Researcher: The target is a VOC family protein from Bacillaceae, or possibly one domain of it: MRSITKEIGHDTSNKKLPYTHLPVTDLDKSVDFWIEHFDCVFGDDHQPETKTALLRVENGLWLFLYETDEMPRKATWKKGALRNSDDAQIFAATLNVKDPHHLYKRLKEHGVQFGEFREVWIGHAFDCFDPDGNKFNIWGGEWKEN

The starting design is a minibinder of 76 residues: MKKFSKIELYKIMLELLEELAEENGISSELIYANFNEISDEAYGLFKERIKEDDYSLEAVKKILREILKEFVEELQ

Structure prediction before any mutation:
């Protein structure tokens, strides 16, 4: 959920559920990852034969997982585009979470692949990777002044 | 001289990013996913390029748009 973007961004973008579409190679494995580490719940009656899953993260973000044999190429920023990072992978999504410190500790204890916990211009963030190497920005902050 | 606050600059950047994304056929979801990274870098570059004696909304938008265009092109 991104309340600060209500007047400029997200509030003007669409009238459907804001899904993040996530390609995965093994749907069951990816569903288990999200449920175990992020306490996701299914957003509908799950039917595994469709090779898709709709998951809801706390705070209202929706993940639409689809199984594919042809994983999209993971894009990276060109050299020099980010001053502090070379070859950084472009985020597939930002997950806005209420308590990023607790989640960071939990993921560390579970051995999930993640990056450095850092302060950003509002709040805190860290990188997280799913089993297929999709990169996520885990962000604990709100756009103030909304 | 009236300077925009950091929050005002970030709102301007988001508006410009959405315009650039539409022009280049890039989804809003991809903009939102990478906004913190893009805006952090763009803010730093903006502070280096803006002139205090040429500080207007037009100048701010022109500089920010030039910076943001390169990031948007990488999302294609």
């Amino acid at each position: 959920m991104r309340s600060i973007t209500k007047e400029i961004g997200h509030d003007t973008s669409n009238k459907k559920l804001p899904y993040t579409h996530l390609p995965v190679t093994d749907l069951d494995k990816s569903v288990d990852f999200w449920i175990e580490h992020f306490d996701c719940v299914f957003g509908d009656d799950h039917q595994p034969e469709t090779k898709t899953a709709l998951l809801r993260v706390e705070n209202g973000l929706w993940l639409f997982l689809y199984e594919t044999d042809e994983m999209p190429r993971k894009a990276t920023w060109k050299k020099g585009a980010l001053r502090n990072s070379d070859d950084a992978q472009i985020f597939a999504a930002t997950l806005n979470v209420k308590d990023p410190h607790h989640l960071y500790k939990r993921l560390k204890e579970h051995g999930v692949q993640f990056g450095e916990f850092r302060e950003v211009w509002i709040g805190h963030a860290f990188d997280c990777f799913d089993p297929d190497g999709n990169k996520f920005n885990i962000w604990g902050g709100e756009w103030k002044e909304n | 001289m009236k300077k925009f606050s950091k929050i005002e600059l970030y709102k301007i950047m988001l508006e410009l990013l959405e315009e650039l994304a539409e022009e280049n056929g890039i989804s809003s979801e991809l903009i939102y996913a990478n906004f913190n990274e893009i805006s952090d870098e763009a803010y730093g570059l903006f502070k280096e390029r803006i002139k205090e004696d040429d500080y207007s909304l037009e100048a701010v938008k022109k500089i920010l748009r030039e910076i943001l265009k390169e990031f948007v092109e990488e999302l294609q």

Where does it sit?

Modeller: All structures and binding outcomes here come from computation, and none from measurement. The site is mostly loops, including the target's W77, R83, I90, F91, W121 and W143, with strand residues such as A93 and T94. The binder's second helix supplies most of the starting contacts. Its first helix reaches the target's W121, and its third rests against the target's W77.

Researcher: How would you categorise K11→R, in the binder's first helix?

Modeller: Affinity-neutral, by prediction. Neither lysine nor arginine keeps steady contact with the target, and the charge stays positive. The binder's I7 gains packing against the target's W143, to no evident benefit. The starting design remains the current lead.

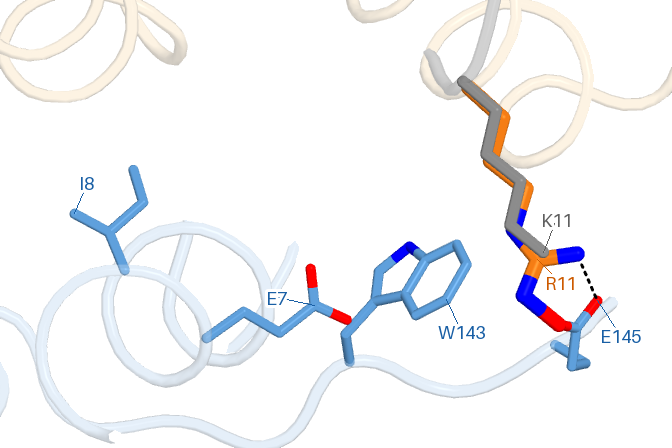
K11→R near the target's E7, I8, W143 and E145, with the old side chain gray, the new one orange and target residues blue. The close-ups each come from a single predicted structure, whose polar contacts are dashed; the discussion ignores those that don't recur across predictions.

Researcher: Does K6→E, in the same helix, weaken or strengthen the grip?

Modeller: Neither, the modelled grip is essentially unchanged. The lysine has no lasting contact, while the glutamate lies against the target's W121 and W143 in a shifted pose. The binder's I7, M13 and N36 gain packing too, but its E41 loses contact with the target's L82 and its hydrogen bond and salt bridge to R83. Gains and losses may cancel, and the mutation is not kept.

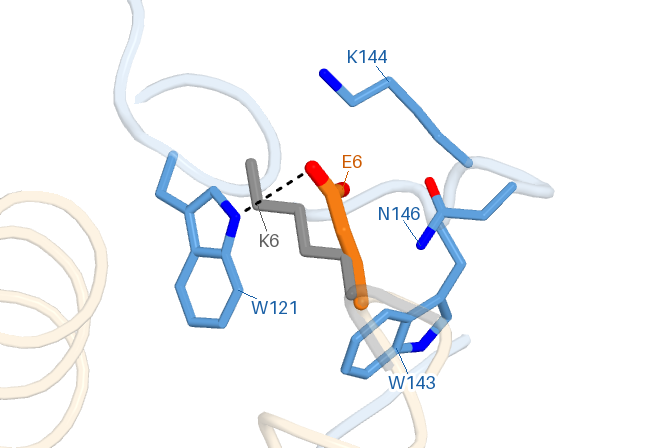
K6→E with the target's W121, W143, K144 and N146, the old binder laid onto the new pose.

Researcher: Is binding lower or higher after A33→Q, in the second helix?

Modeller: Predicted to be lower. The alanine nestles against the target's A93, and its backbone hydrogen-bonds to the target's T94. With glutamine, the binder has no reliable placement. Such a close backbone approach probably leaves little room for a long side chain, so alanine stays.

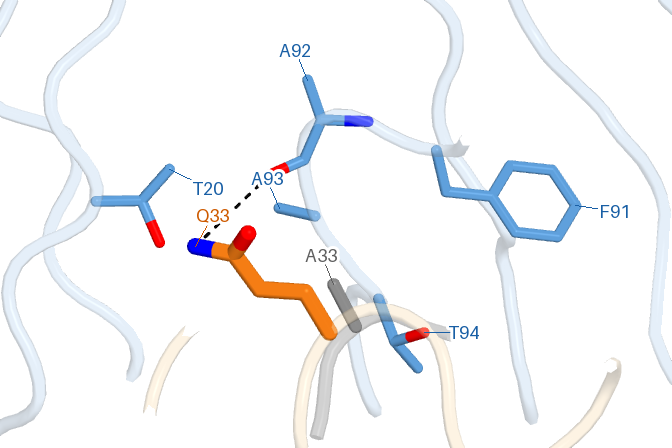
A33→Q with the target's T20, F91, A92, A93 and T94.

Researcher: What do you predict for complex formation with L14→I?

Modeller: It is predicted to be about as favourable as before. The leucine, in the first helix, has no persistent target contact, whereas isoleucine reaches the target's W143. A hydrophobic side chain suits a tryptophan ring, but this contact seems to add little. The current lead stands.

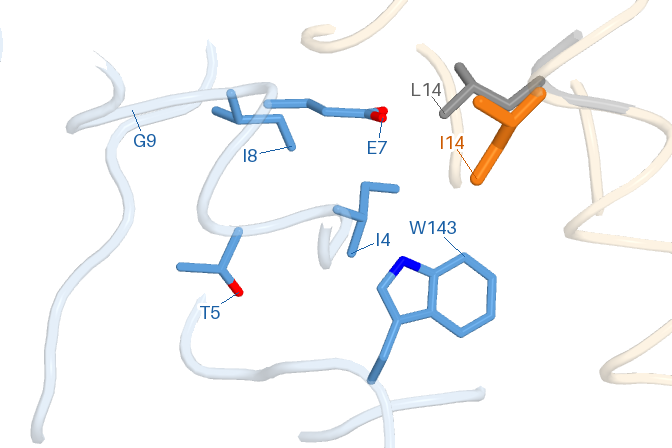
L14→I with the target's I4, T5, E7, I8, G9 and W143.

Researcher: Does N34→H cost us anything in binding?

Modeller: Yes, predicted binding drops. This second-helix asparagine sits against the target's W77 and F91 and hydrogen-bonds to the F91 backbone. The histidine variant has no dependable pose. Histidine can donate a hydrogen bond too, but its rigid ring may not present the donor where the amide does.

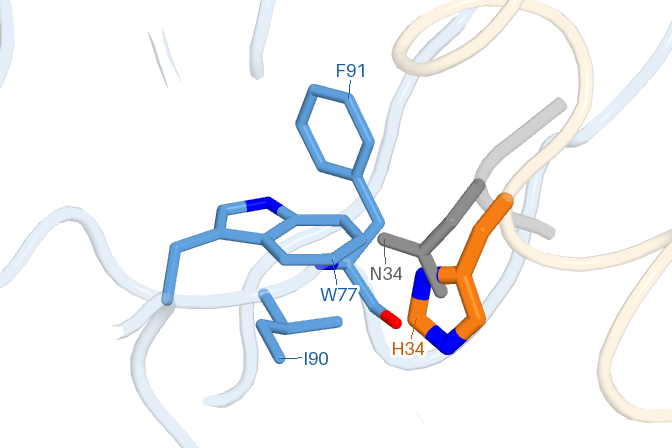
N34→H with the target's W77, I90 and F91.

Researcher: What does N34→M do to the strength of the complex?

Modeller: It is predicted to weaken it, and again the binder's position is uncertain. Methionine could suit the aromatic neighbours, but its side chain cannot donate a hydrogen bond to the target's F91 backbone. That suggests hydrophobic contact alone is not enough here. The current lead keeps asparagine.

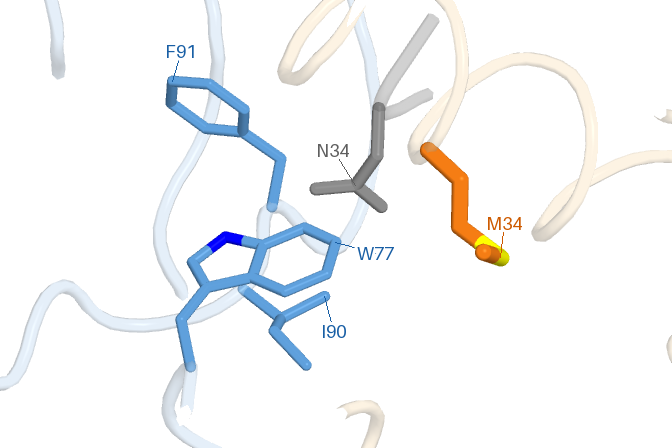
N34→M with the target's W77, I90 and F91, the variant laid onto the earlier design's pose.

Researcher: Which category does K11→E fall into?

Modeller: Predicted to be strongly affinity-enhancing, and it becomes the current lead. Where lysine has no steady contact, glutamate only grazes the target's E7, a like charge, so its own contacts do not explain the gain. The pose shifts, however. The binder's K6 now hydrogen-bonds to the backbone of the target's W121 and, through its own backbone, to the target's E145, while the binder's I7 meets W143.

That I7 contact also appears in earlier trials without a predicted gain, so it is unlikely to be the whole reason. Since arginine at position 11 makes little difference, reversing the charge may help the first helix settle differently.

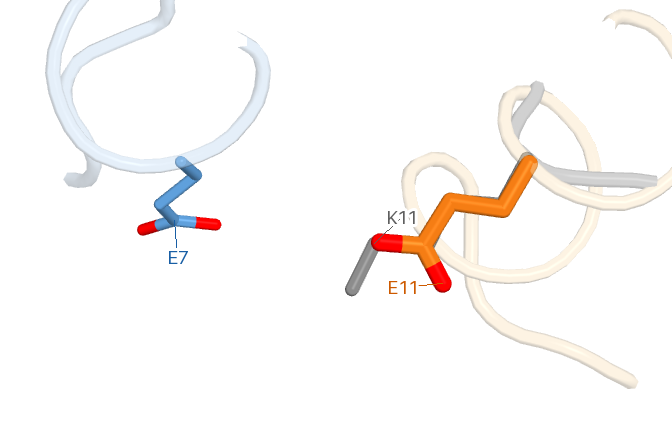
K11→E with the target's E7, the old binder laid onto the new pose.

Researcher: Does E29→W tighten or loosen that design's hold?

Modeller: It loosens the predicted hold greatly. In the current lead, this second-helix glutamate lies against the target's T20 and hydrogen-bonds to both the backbone and side chain of H21. With tryptophan, no trustworthy pose emerges. A bulky indole cannot accept hydrogen bonds as a carboxylate does, and it may also crowd that strand. Glutamate stays.

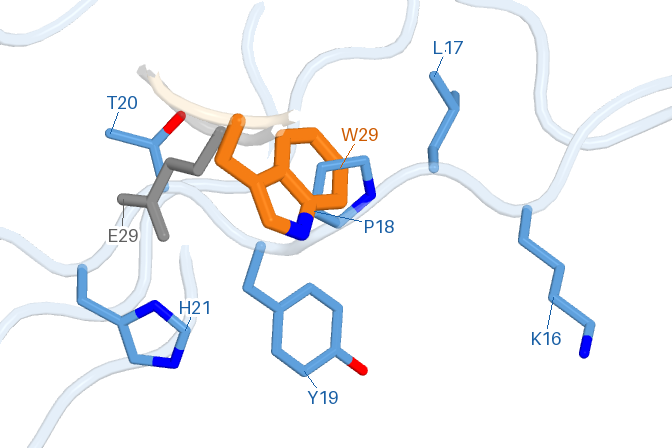
E29→W with the target's K16, L17, P18, Y19, T20 and H21, the variant laid onto the earlier design's pose.

Researcher: Is binding higher or lower with N36→I?

Modeller: Higher, in the prediction. In the current lead, this second-helix asparagine hydrogen-bonds to the target's N137 and W139 and leans on W139. Isoleucine gives up the hydrogen bonds and keeps the packing. A plausible reading is that a nonpolar side chain suits the tryptophan surface better, and that the polar bonds hardly repay the cost of stripping water from the amide. The current lead now carries K11→E/N36→I.

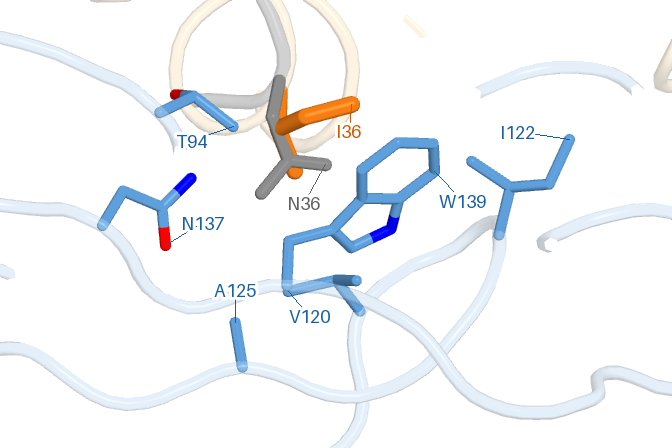
N36→I with the target's T94, V120, I122, A125, N137 and W139.

Researcher: How should I7→R affect complex formation?

Modeller: It is predicted to leave it largely unaffected. The isoleucine, in the first helix, fits against the target's I8 and W143. Arginine instead forms a salt bridge with the target's E145 and a backbone hydrogen bond to it. The pose moves, bringing the binder's K6 and I36 against the target's I122. The new contacts seem to be an even trade for the old, and isoleucine is retained.

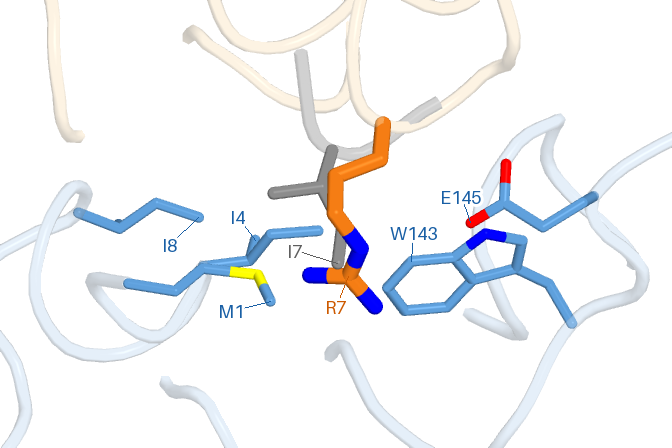
I7→R with the target's M1, I4, I8, W143 and E145.

Researcher: Is there a binding cost to E74→A, in the third helix?

Modeller: No real cost, as predicted binding holds. Glutamate rests against the target's W77 and K78, and alanine keeps only the W77 contact. Despite the opposite charges, the glutamate has no salt bridge to K78, which may be why it is dispensable. The current lead is unchanged.

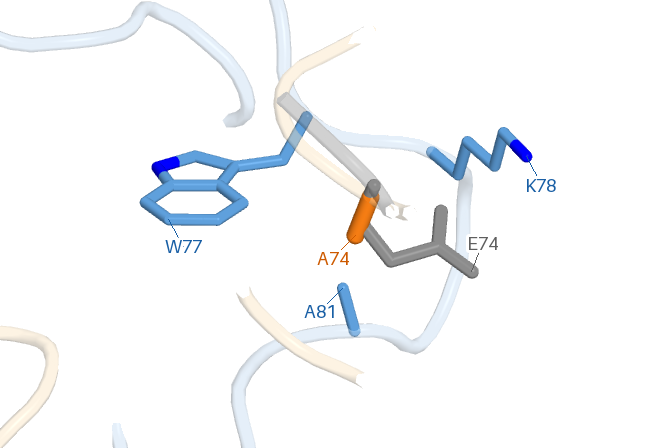
E74→A with the target's W77, K78 and A81.

Researcher: What does N34→Q do to the complex's strength?

Modeller: Nothing notable in the prediction. Glutamine preserves the asparagine's packing and hydrogen bond with the target's F91 and adds contact with W77 and I90, while the binder's A33 loses touch with the target's A92. Set beside histidine and methionine, this suggests the amide group matters more than its exact reach, though those trials use an earlier design. Asparagine remains.

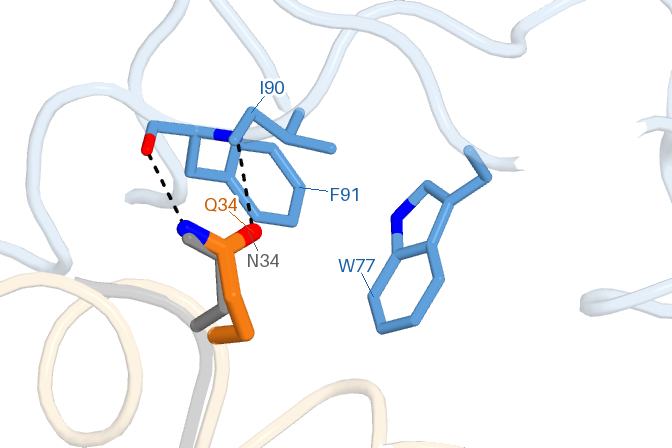
N34→Q with the target's W77, I90 and F91.

Researcher: How would you classify D40→N, in the second helix?

Modeller: Affinity-neutral, as modelled. Both residues lie against the target's V120 and W121 and hydrogen-bond to the W121 backbone. Their shapes are nearly the same, so size and hydrogen bonding appear to matter more than the negative charge. The mutation is not carried forward.

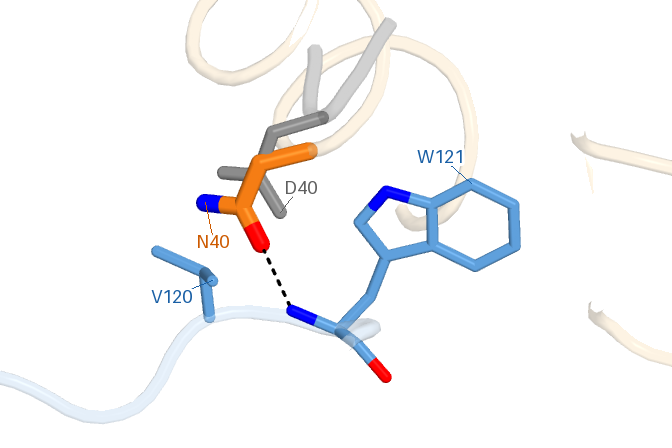
D40→N with the target's V120 and W121.

Researcher: Does the next-door mutation, E41→Q, strengthen or weaken the grip?

Modeller: Neither, the computed grip is much the same. Glutamate leans on the target's R83, while glutamine only brushes L82, R83 and N84. The binder's K6 also gains contact with the target's I122. The starting design's salt bridge from E41 to R83 is already absent in the current lead, so removing the charge probably forfeits little. Glutamate stays.

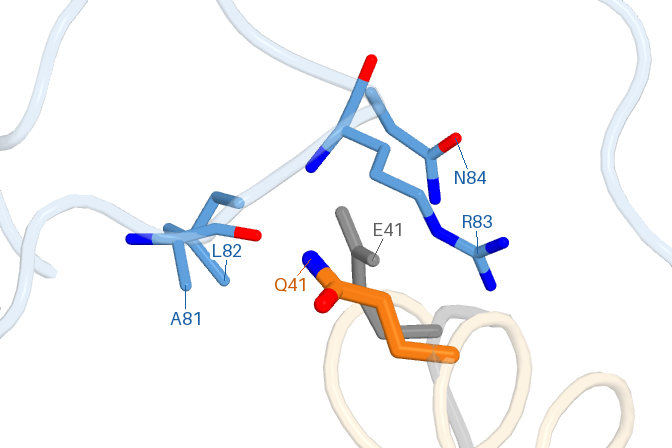
E41→Q with the target's A81, L82, R83 and N84.

Researcher: Does binding go down or up after L75→I?

Modeller: Neither, it is predicted to be essentially the same. Both isomers, at the end of the third helix, cover the target's W77 and I90. Smaller changes accompany the swap, with the binder's N34 reaching the target's I90, E41 and Q76 gaining hydrogen bonds, and E74 leaving W77. This hydrophobic patch seems to accept either shape, and the current lead stands.

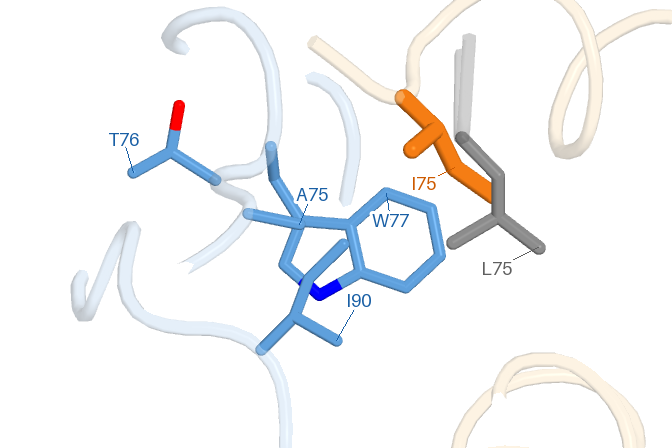
L75→I with the target's A75, T76, W77 and I90.

Researcher: What outcome do you expect for complex formation with E48→L?

Modeller: No appreciable change is predicted. This second-helix glutamate forms a salt bridge with the target's R83 in the starting design, but has no stable target contact in the current lead. Leucine finds none either, which probably explains the indifference. It is not kept.

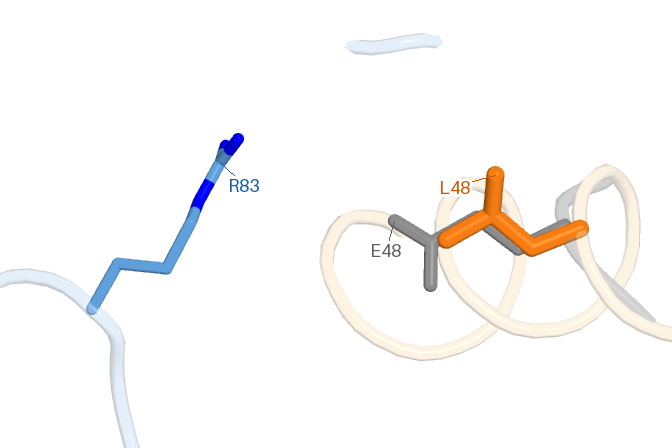
E48→L with the target's R83.

Researcher: Which design is best overall?

Modeller: The one with K11→E/N36→I. Its predicted binding is far better than the starting design's, and its interface is modelled with confidence. Its sequence is: MKKFSKIELYEIMLELLEELAEENGISSELIYANFIEISDEAYGLFKERIKEDDYSLEAVKKILREILKEFVEELQ

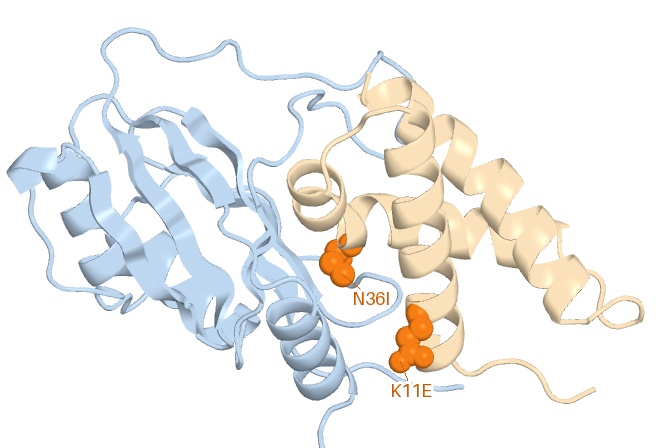
The whole final complex, with the target pale blue, the binder pale orange and the side chains that differ from the start as orange spheres.

Researcher: So what does this target want from a binder?

Modeller: The predictions favour a second helix held closely against the target. That means glutamate at binder position 29 to hydrogen-bond with the target's H21, a small residue at 33 beside A93 and T94, an amide at 34 for the F91 backbone, and nonpolar isoleucine at 36 against W139. They also favour glutamate over a positive residue at 11, apparently through its effect on the pose.

Around these positions, the modelled binder surrounds the target's W121 with K6, L9, Y10, M13, S39, D40 and Y43, and covers W77 with I38, F71, E74 and L75. Most of those are untested, but position 40 accepts aspartate or asparagine, and 75 leucine or isoleucine. The negative charges at 41, 48 and 74 each appear dispensable.

The predictions argue against a bulky aromatic at 29, a long side chain at 33, and histidine or methionine at 34. Extra contacts alone are no promise of stronger predicted binding.